Researcher: The target is a (2Fe-2S)-binding protein from Actinomycetes, possibly just one domain of it, and the binder is a nanobody.

Target sequence: MPTVTFVSIDGSRHTADARVGESVMAAAVRNGVPGIIGECGGNASCATCHVYVGEDFMPLVGPPGDLEDDMLDLAVSDRRPTSRLSCQISVTDALNGLAVETPKEQP

Starting nanobody: QVQLQESGGGLVQAGGSLRLSCAASGSDLDIYAMGWYRQAPGKQRELVAAILNSGRTYYANSVKGRFTISRDNAANTVYLQMNSLKPEDTAVYYCNVYIIVDGRYLKEYWGQGTQVTVSS

Computed backbone of the complex, before any changes:
Amino acid sequence: MPTVTFVSIDGSRHTADARVGESVMAAAVRNGVPGIIGECGGNASCATCHVYVGEDFMPLVGPPGDLEDDMLDLAVSDRRPTSRLSCQISVTDALNGLAVETPKEQP
Amino acid sequence: QVQLQESGGGLVQAGGSLRLSCAASGSDLDIYAMGWYRQAPGKQRELVAAILNSGRTYYANSVKGRFTISRDNAANTVYLQMNSLKPEDTAVYYCNVYIIVDGRYLKEYWGQGTQVTVSS
């Protein structure tokens, strides 16, 4: 199973086993990772699953699509080049070891 | 606007070598990463190799040890040296660049693609 590591706002790390094909948000919620809420259920209509993708994984993850990009711009005040909505990132074998940082505040 | 120009593709025998190049042009380019993707017919596009602005590199397992990515920062040009080519490397190879805009956005640009055909 691929693993995903979530680095929380207090510096603590939560490593979760993820299922290929599920979203990074779904893995986080299933494993009780703090700071990822998924208020809208993962359809990119809110920003409560915002994460910063680890630099080394950005070529594999890629930038957000248009809808996600608009939502990040609307709802995320601390947006970085690595910002993604974790509900829009599907786990693959290539993403094994993916590290993401949860933001200080969710909107 | 950013423009990408790939070159270096072609037909080569198995075991041979090719060198791809891709030059990025545009003003005020804040390049985050440059890389190469490939797509064989009926398959999804896959990342082959990437080089980040930091100099860190990534290679797909299928090409590790055979392909080398490098860049010329002054020319905003990325290269892919492809050695020990196999028929399974046959694909259209696309140059890709990620640009940071306003310190917060990541914009993605693609080249037109260059065909690489490896005959047995």

What is the site like?

Modeller: It spans helices and loops, from the target's Glu55 to Thr82, mixing acidic, basic and nonpolar side chains. Numbering runs sequentially along each chain, with no antibody scheme. All structures and binding changes here are computed, and none is confirmed by measurement.

Researcher: What does the binder's Tyr98→Pro do? That CDR3 tyrosine lies against the target's Pro59 and Pro63.

Modeller: Computed binding drops sharply, and no reliable pose emerges. Proline removes both the aromatic ring and a backbone NH, so it may cost packing and distort the base of the loop.

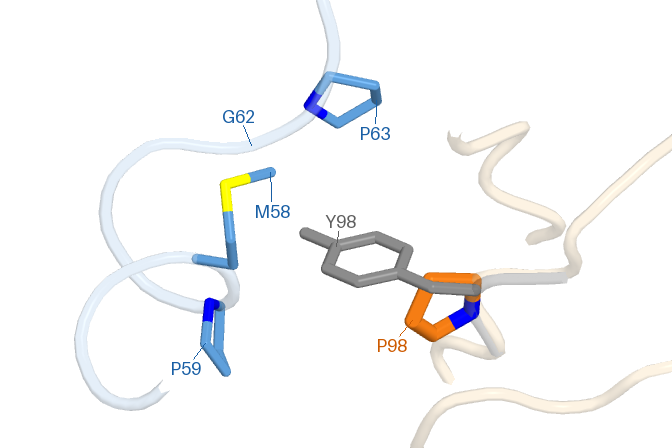
Tyr98→Pro, laid onto the earlier pose by the target's Met58, Pro59, Gly62 and Pro63, with the old side chain gray, the new orange and target residues blue. These views use one predicted model apiece and draw its polar contacts as dashes; the discussion ignores those that don't recur across predictions.

Researcher: And Tyr32→Arg with Gly103→Pro? In CDR1, Tyr32 rests on the target's Met58, while Gly103 in CDR3 grazes its Pro81.

Modeller: This variant scores far below the start and has no trustworthy pose. A charge beside methionine or a stiffened loop could be responsible, but the two cannot be separated.

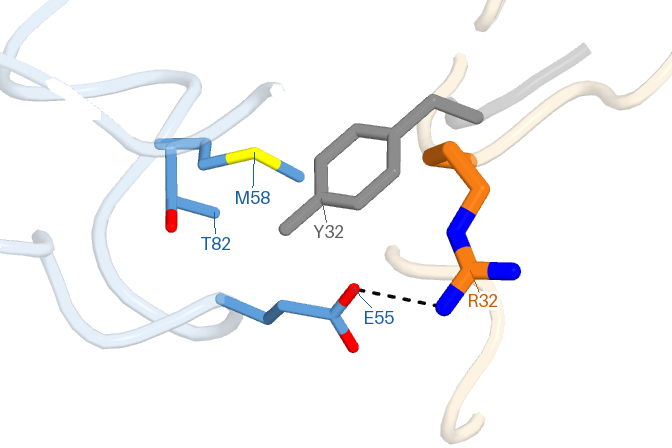
Tyr32→Arg, with the target's Glu55, Met58 and Thr82.

Researcher: In CDR2, Ser54 just brushes the target's Glu55. What about Ser54→Glu?

Modeller: Predicted binding is about the same. The glutamate sits near the like charge of the target's Asp56, apparently at little cost. The starting design remains the running best.

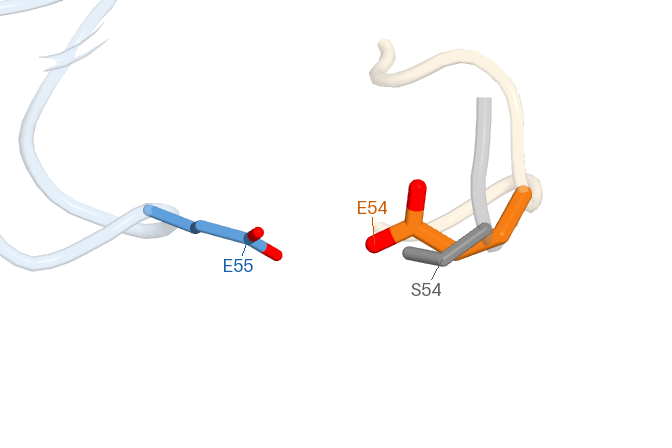
Ser54→Glu, with the target's Glu55.

Researcher: Tyr105 in CDR3 hydrogen-bonds to the target's Asp73 and presses against it and Arg79. How does Tyr105→Arg fare?

Modeller: Computed binding goes up, making this the running best. The arginine forms salt bridges with the target's Asp69 and Asp73, and the binder's Arg104 gains a hydrogen bond to the target's Val76 backbone. These gains seem to outweigh having the target's positive Arg79 nearby.

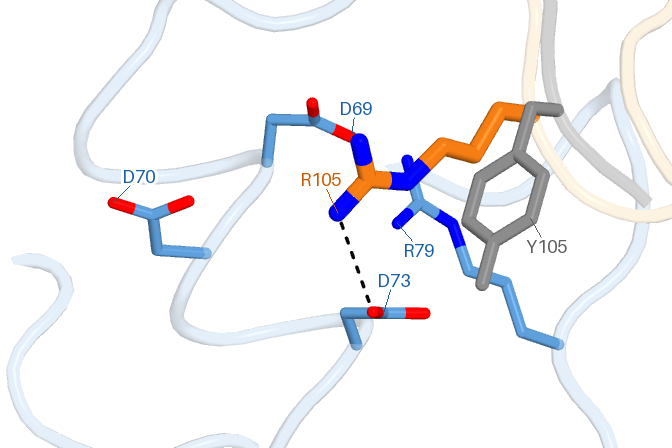
Tyr105→Arg, with the target's Asp69, Asp70, Asp73 and Arg79.

Researcher: Suppose Ile99→Thr comes with Arg105→Tyr. Ile99 has no steady target contact, and Arg105 holds those salt bridges.

Modeller: The pair scores below the running best. Thr99 makes no steady contact either, and the tyrosine resumes its earlier contacts. Losing the salt bridges is the likely cause, given the previous variant, though the threonine's share is unknown.

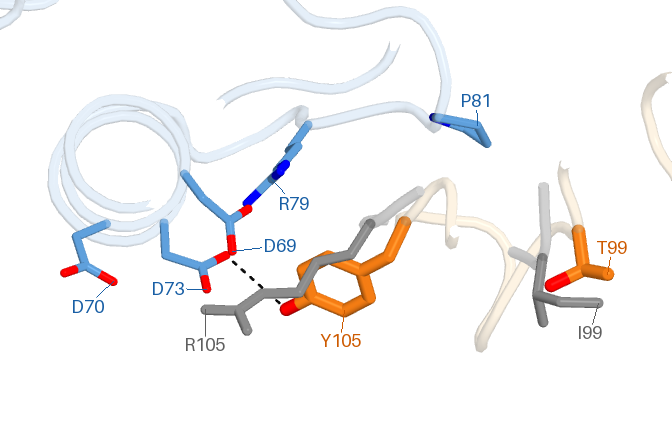
Arg105→Tyr and Ile99→Thr, with the target's Asp69, Asp70, Asp73, Arg79 and Pro81.

Researcher: What of Tyr32→Leu with Arg105→Thr? In the running best, Tyr32 touches the target's Met58 and Thr82, and Arg105 pairs with the two aspartates.

Modeller: Predicted binding is weaker. Leu32 only skims the target's Glu55 and Met58, Thr105 just leans on its Arg79, and a hydrogen bond from the binder's Ser54 to Glu55 disappears. Either the lost ring or the lost charge could matter.

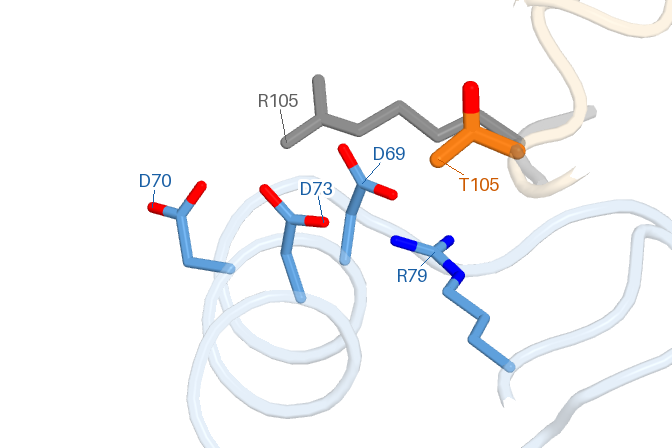
Arg105→Thr, with the target's Asp69, Asp70, Asp73 and Arg79.

Researcher: The binder's Tyr58, in CDR2, sits against the target's Leu60. Does Tyr58→Trp change anything?

Modeller: It scores level with the running best and is not kept. Tryptophan meets the same leucine, so the larger ring seems to add nothing useful.

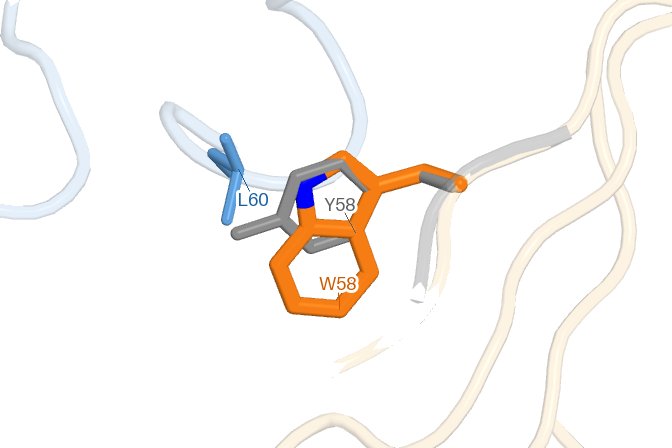
Tyr58→Trp, with the target's Leu60.

Researcher: How about Arg104→Trp in CDR3? That arginine has a salt bridge to the target's Asp73, the hydrogen bond to Val76 and contact with Arg79.

Modeller: Computed binding goes down. Tryptophan lies against the target's Asp73, Arg79 and Arg80 but makes neither polar link. On this charged surface, bulk appears to be a poor substitute for them.

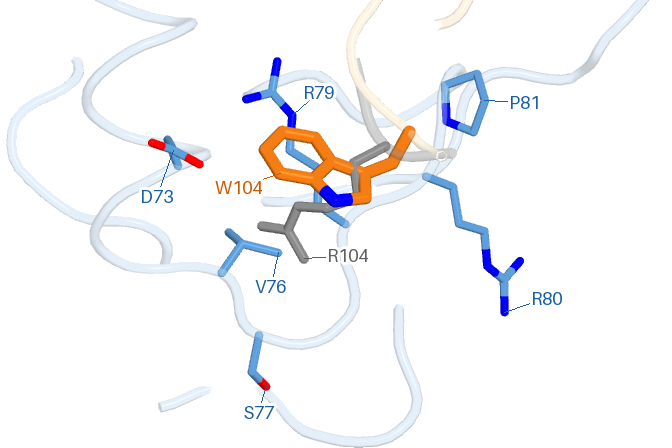
Arg104→Trp, with the target's Asp73, Val76, Ser77, Arg79, Arg80 and Pro81.

Researcher: Leu52 in CDR2 touches the target's Glu55. What happens with Leu52→Ile?

Modeller: Predicted binding hardly moves, so leucine stays. Isoleucine keeps that contact and also reaches the target's Pro59. The two are alike in size and hydrophobicity, which probably makes them interchangeable here.

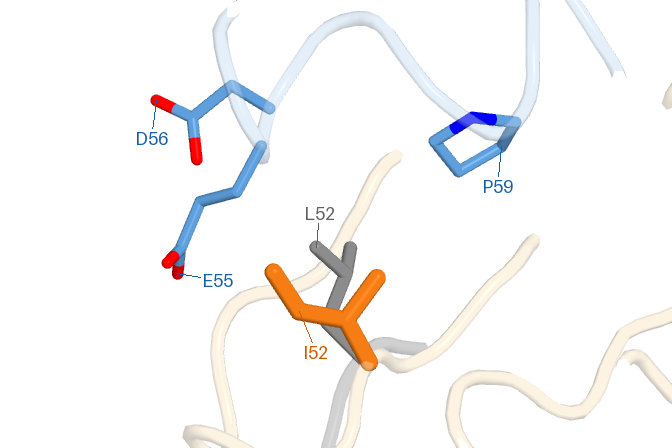
Leu52→Ile, with the target's Glu55, Asp56 and Pro59.

Researcher: And Ile100→Phe, where the CDR3 isoleucine nestles against the target's Pro81?

Modeller: That scores far below the running best, and the complex cannot be placed with confidence. The ring may be too large or the wrong shape for the space.

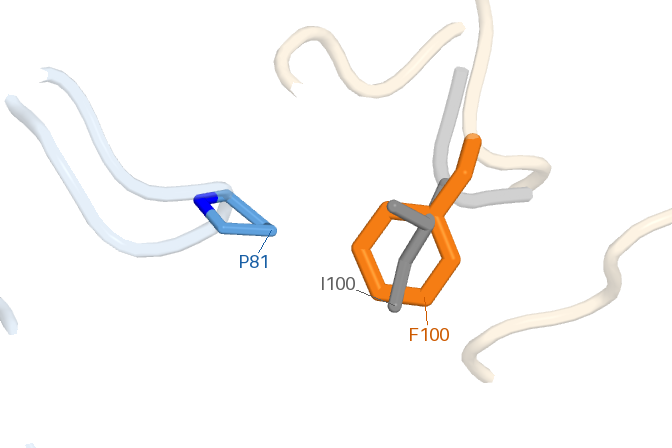
Ile100→Phe, with the target's Pro81.

Researcher: Take Tyr98→His together with Ile100→Arg. The tyrosine covers the target's Pro59 and Pro63, and the isoleucine its Pro81.

Modeller: Predicted binding is much weaker, with no dependable pose. Both swaps put more polar groups where the binder met prolines, which plausibly spoils the packing, but neither can be singled out.

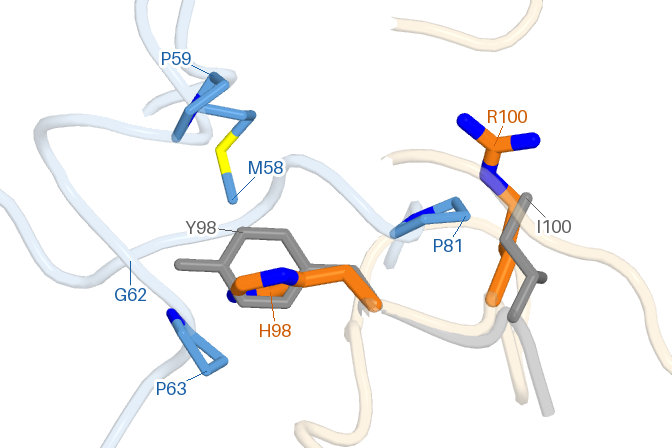
Tyr98→His and Ile100→Arg, laid onto the earlier pose by the target's Met58, Pro59, Gly62, Pro63 and Pro81.

Researcher: What does Arg105→Leu do, replacing the partner of the target's Asp69 and Asp73?

Modeller: Computed binding falls. Leucine touches only the target's Arg79. The binder's Arg104 also loses its hydrogen bond to Val76 and sits close to the like charge of Arg79. So position 105 may both supply a charge and help position its neighbour.

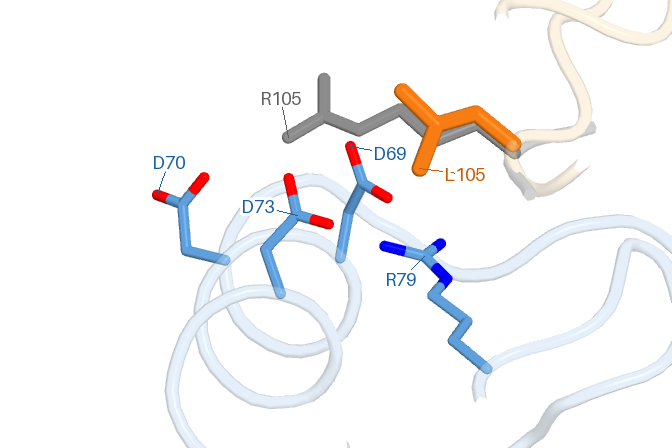
Arg105→Leu, with the target's Asp69, Asp70, Asp73 and Arg79.

Researcher: Asp102 in CDR3 has no lasting contact with the target. What about Asp102→Asn?

Modeller: It scores far below the running best and yields no credible pose. The contacts don't explain this. The aspartate's charge might support the loop's shape, but that is a guess.

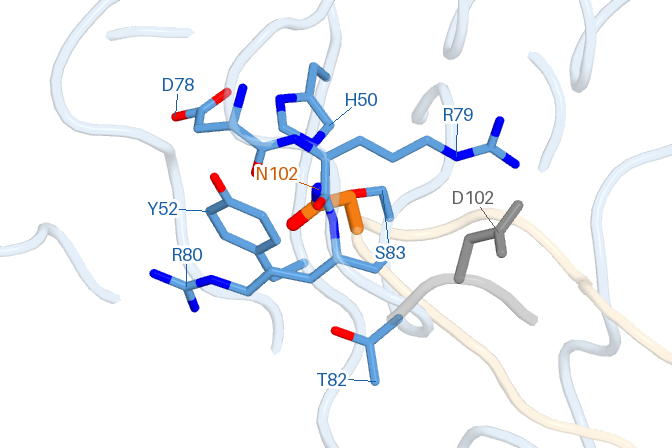
Asp102→Asn, laid onto the earlier pose by the target's His50, Tyr52, Asp78, Arg79, Arg80, Thr82 and Ser83.

Researcher: And Arg105→Lys, again at the residue bridging the target's Asp69 and Asp73?

Modeller: Predicted binding is essentially unchanged, and arginine stays. Lysine keeps the salt bridge to Asp73, though not Asp69, and lies against the target's Arg79. A positive charge that reaches Asp73 seems to be enough.

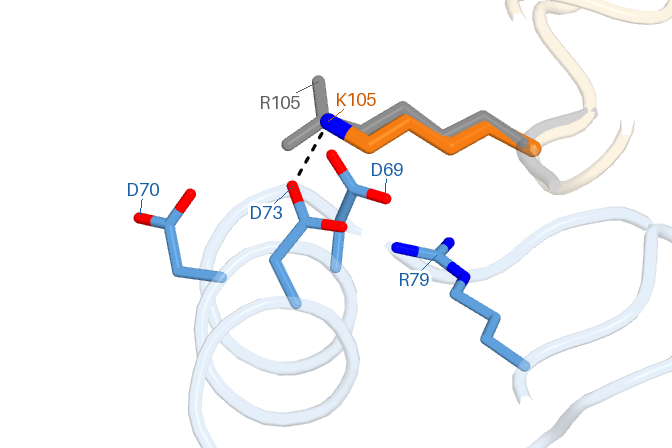
Arg105→Lys, with the target's Asp69, Asp70, Asp73 and Arg79.

Researcher: What comes of Tyr32→Phe, where the tyrosine rests on the target's Met58 and Thr82?

Modeller: Predicted binding is stronger, and this becomes the running best. Phenylalanine keeps both contacts and adds the target's Glu55. Without the hydroxyl, the ring may settle more closely or shed water more easily.

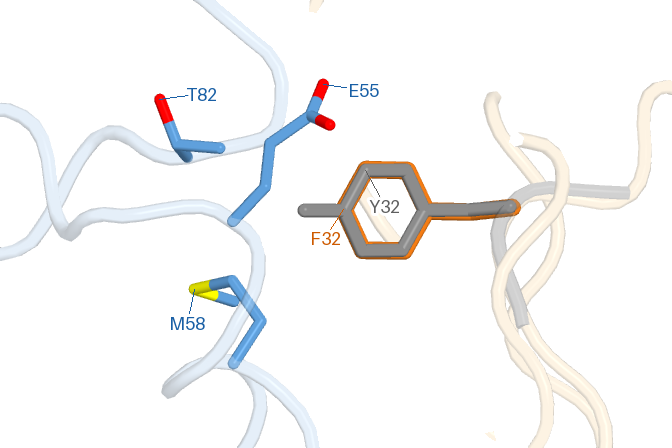
Tyr32→Phe, with the target's Glu55, Met58 and Thr82.

Researcher: Consider Ala33→Met in CDR1 with Ser54→Arg in CDR2. Neither old residue has a steady target contact in the running best.

Modeller: Computed binding goes up, and both swaps are kept. Met33 settles on the target's Pro59, and Arg54 forms a salt bridge with its Glu55. Meanwhile the binder's Leu47 loses contact with the target's Leu60, and Tyr98 with Pro59. The added packing and charge pairing probably outweigh those losses, but neither swap can take the credit alone.

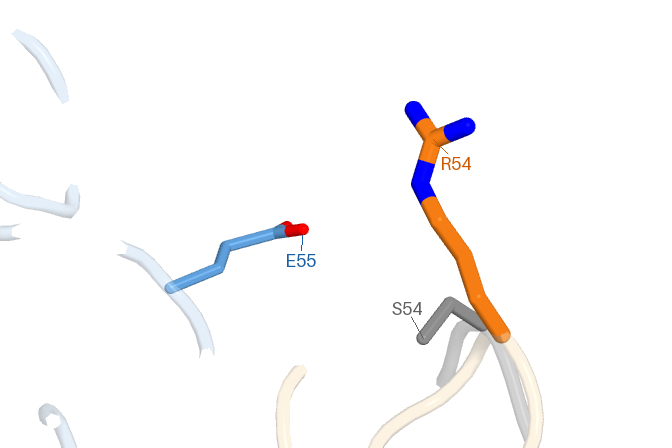
Ser54→Arg, with the target's Glu55.

Researcher: Which design is best overall?

Modeller: That one, carrying Tyr32→Phe, Ala33→Met, Ser54→Arg and Tyr105→Arg. Its predicted binding is much stronger than the start's, and confidence in the modelled interface is moderate.

Final nanobody: QVQLQESGGGLVQAGGSLRLSCAASGSDLDIFMMGWYRQAPGKQRELVAAILNRGRTYYANSVKGRFTISRDNAANTVYLQMNSLKPEDTAVYYCNVYIIVDGRRLKEYWGQGTQVTVSS

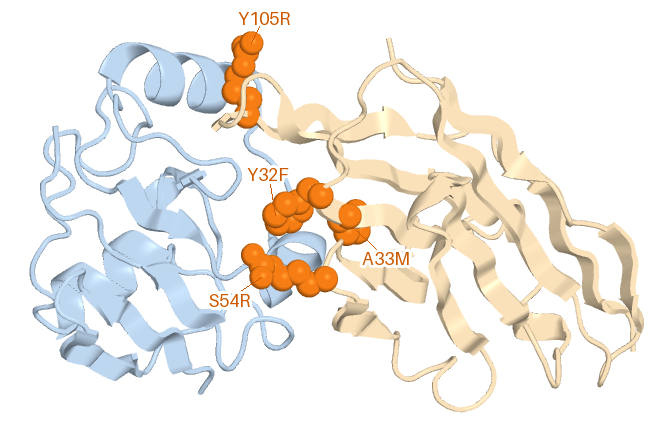
The final complex, with the target pale blue, the binder pale orange and side chains that differ from the start as orange spheres.

Researcher: So what does this target want from a binder?

Modeller: The predictions favor positive side chains facing its acids. The best evidence is at Asp73, which pairs with the binder's Arg104 and Arg105, and lysine serves about as well at 105. The binder's Arg54 and Arg56 meet the target's Glu55 and Asp56, though neither arginine's contribution is isolated.

Elsewhere they favor well-fitted nonpolar packing: the binder's Phe32 on the target's Met58, Tyr98 on Pro63, Ile100 on Pro81, and tyrosine or tryptophan at 58 on Leu60. The binder's Met33, Leu47, Ala50 and Leu52 gather around the target's Pro59.

They disfavor uncharged replacements at binder positions 104 and 105, proline at 98, phenylalanine at 100, and making 98 and 100 more polar together. They also favor keeping the binder's Asp102, even though it has no steady contact with the target.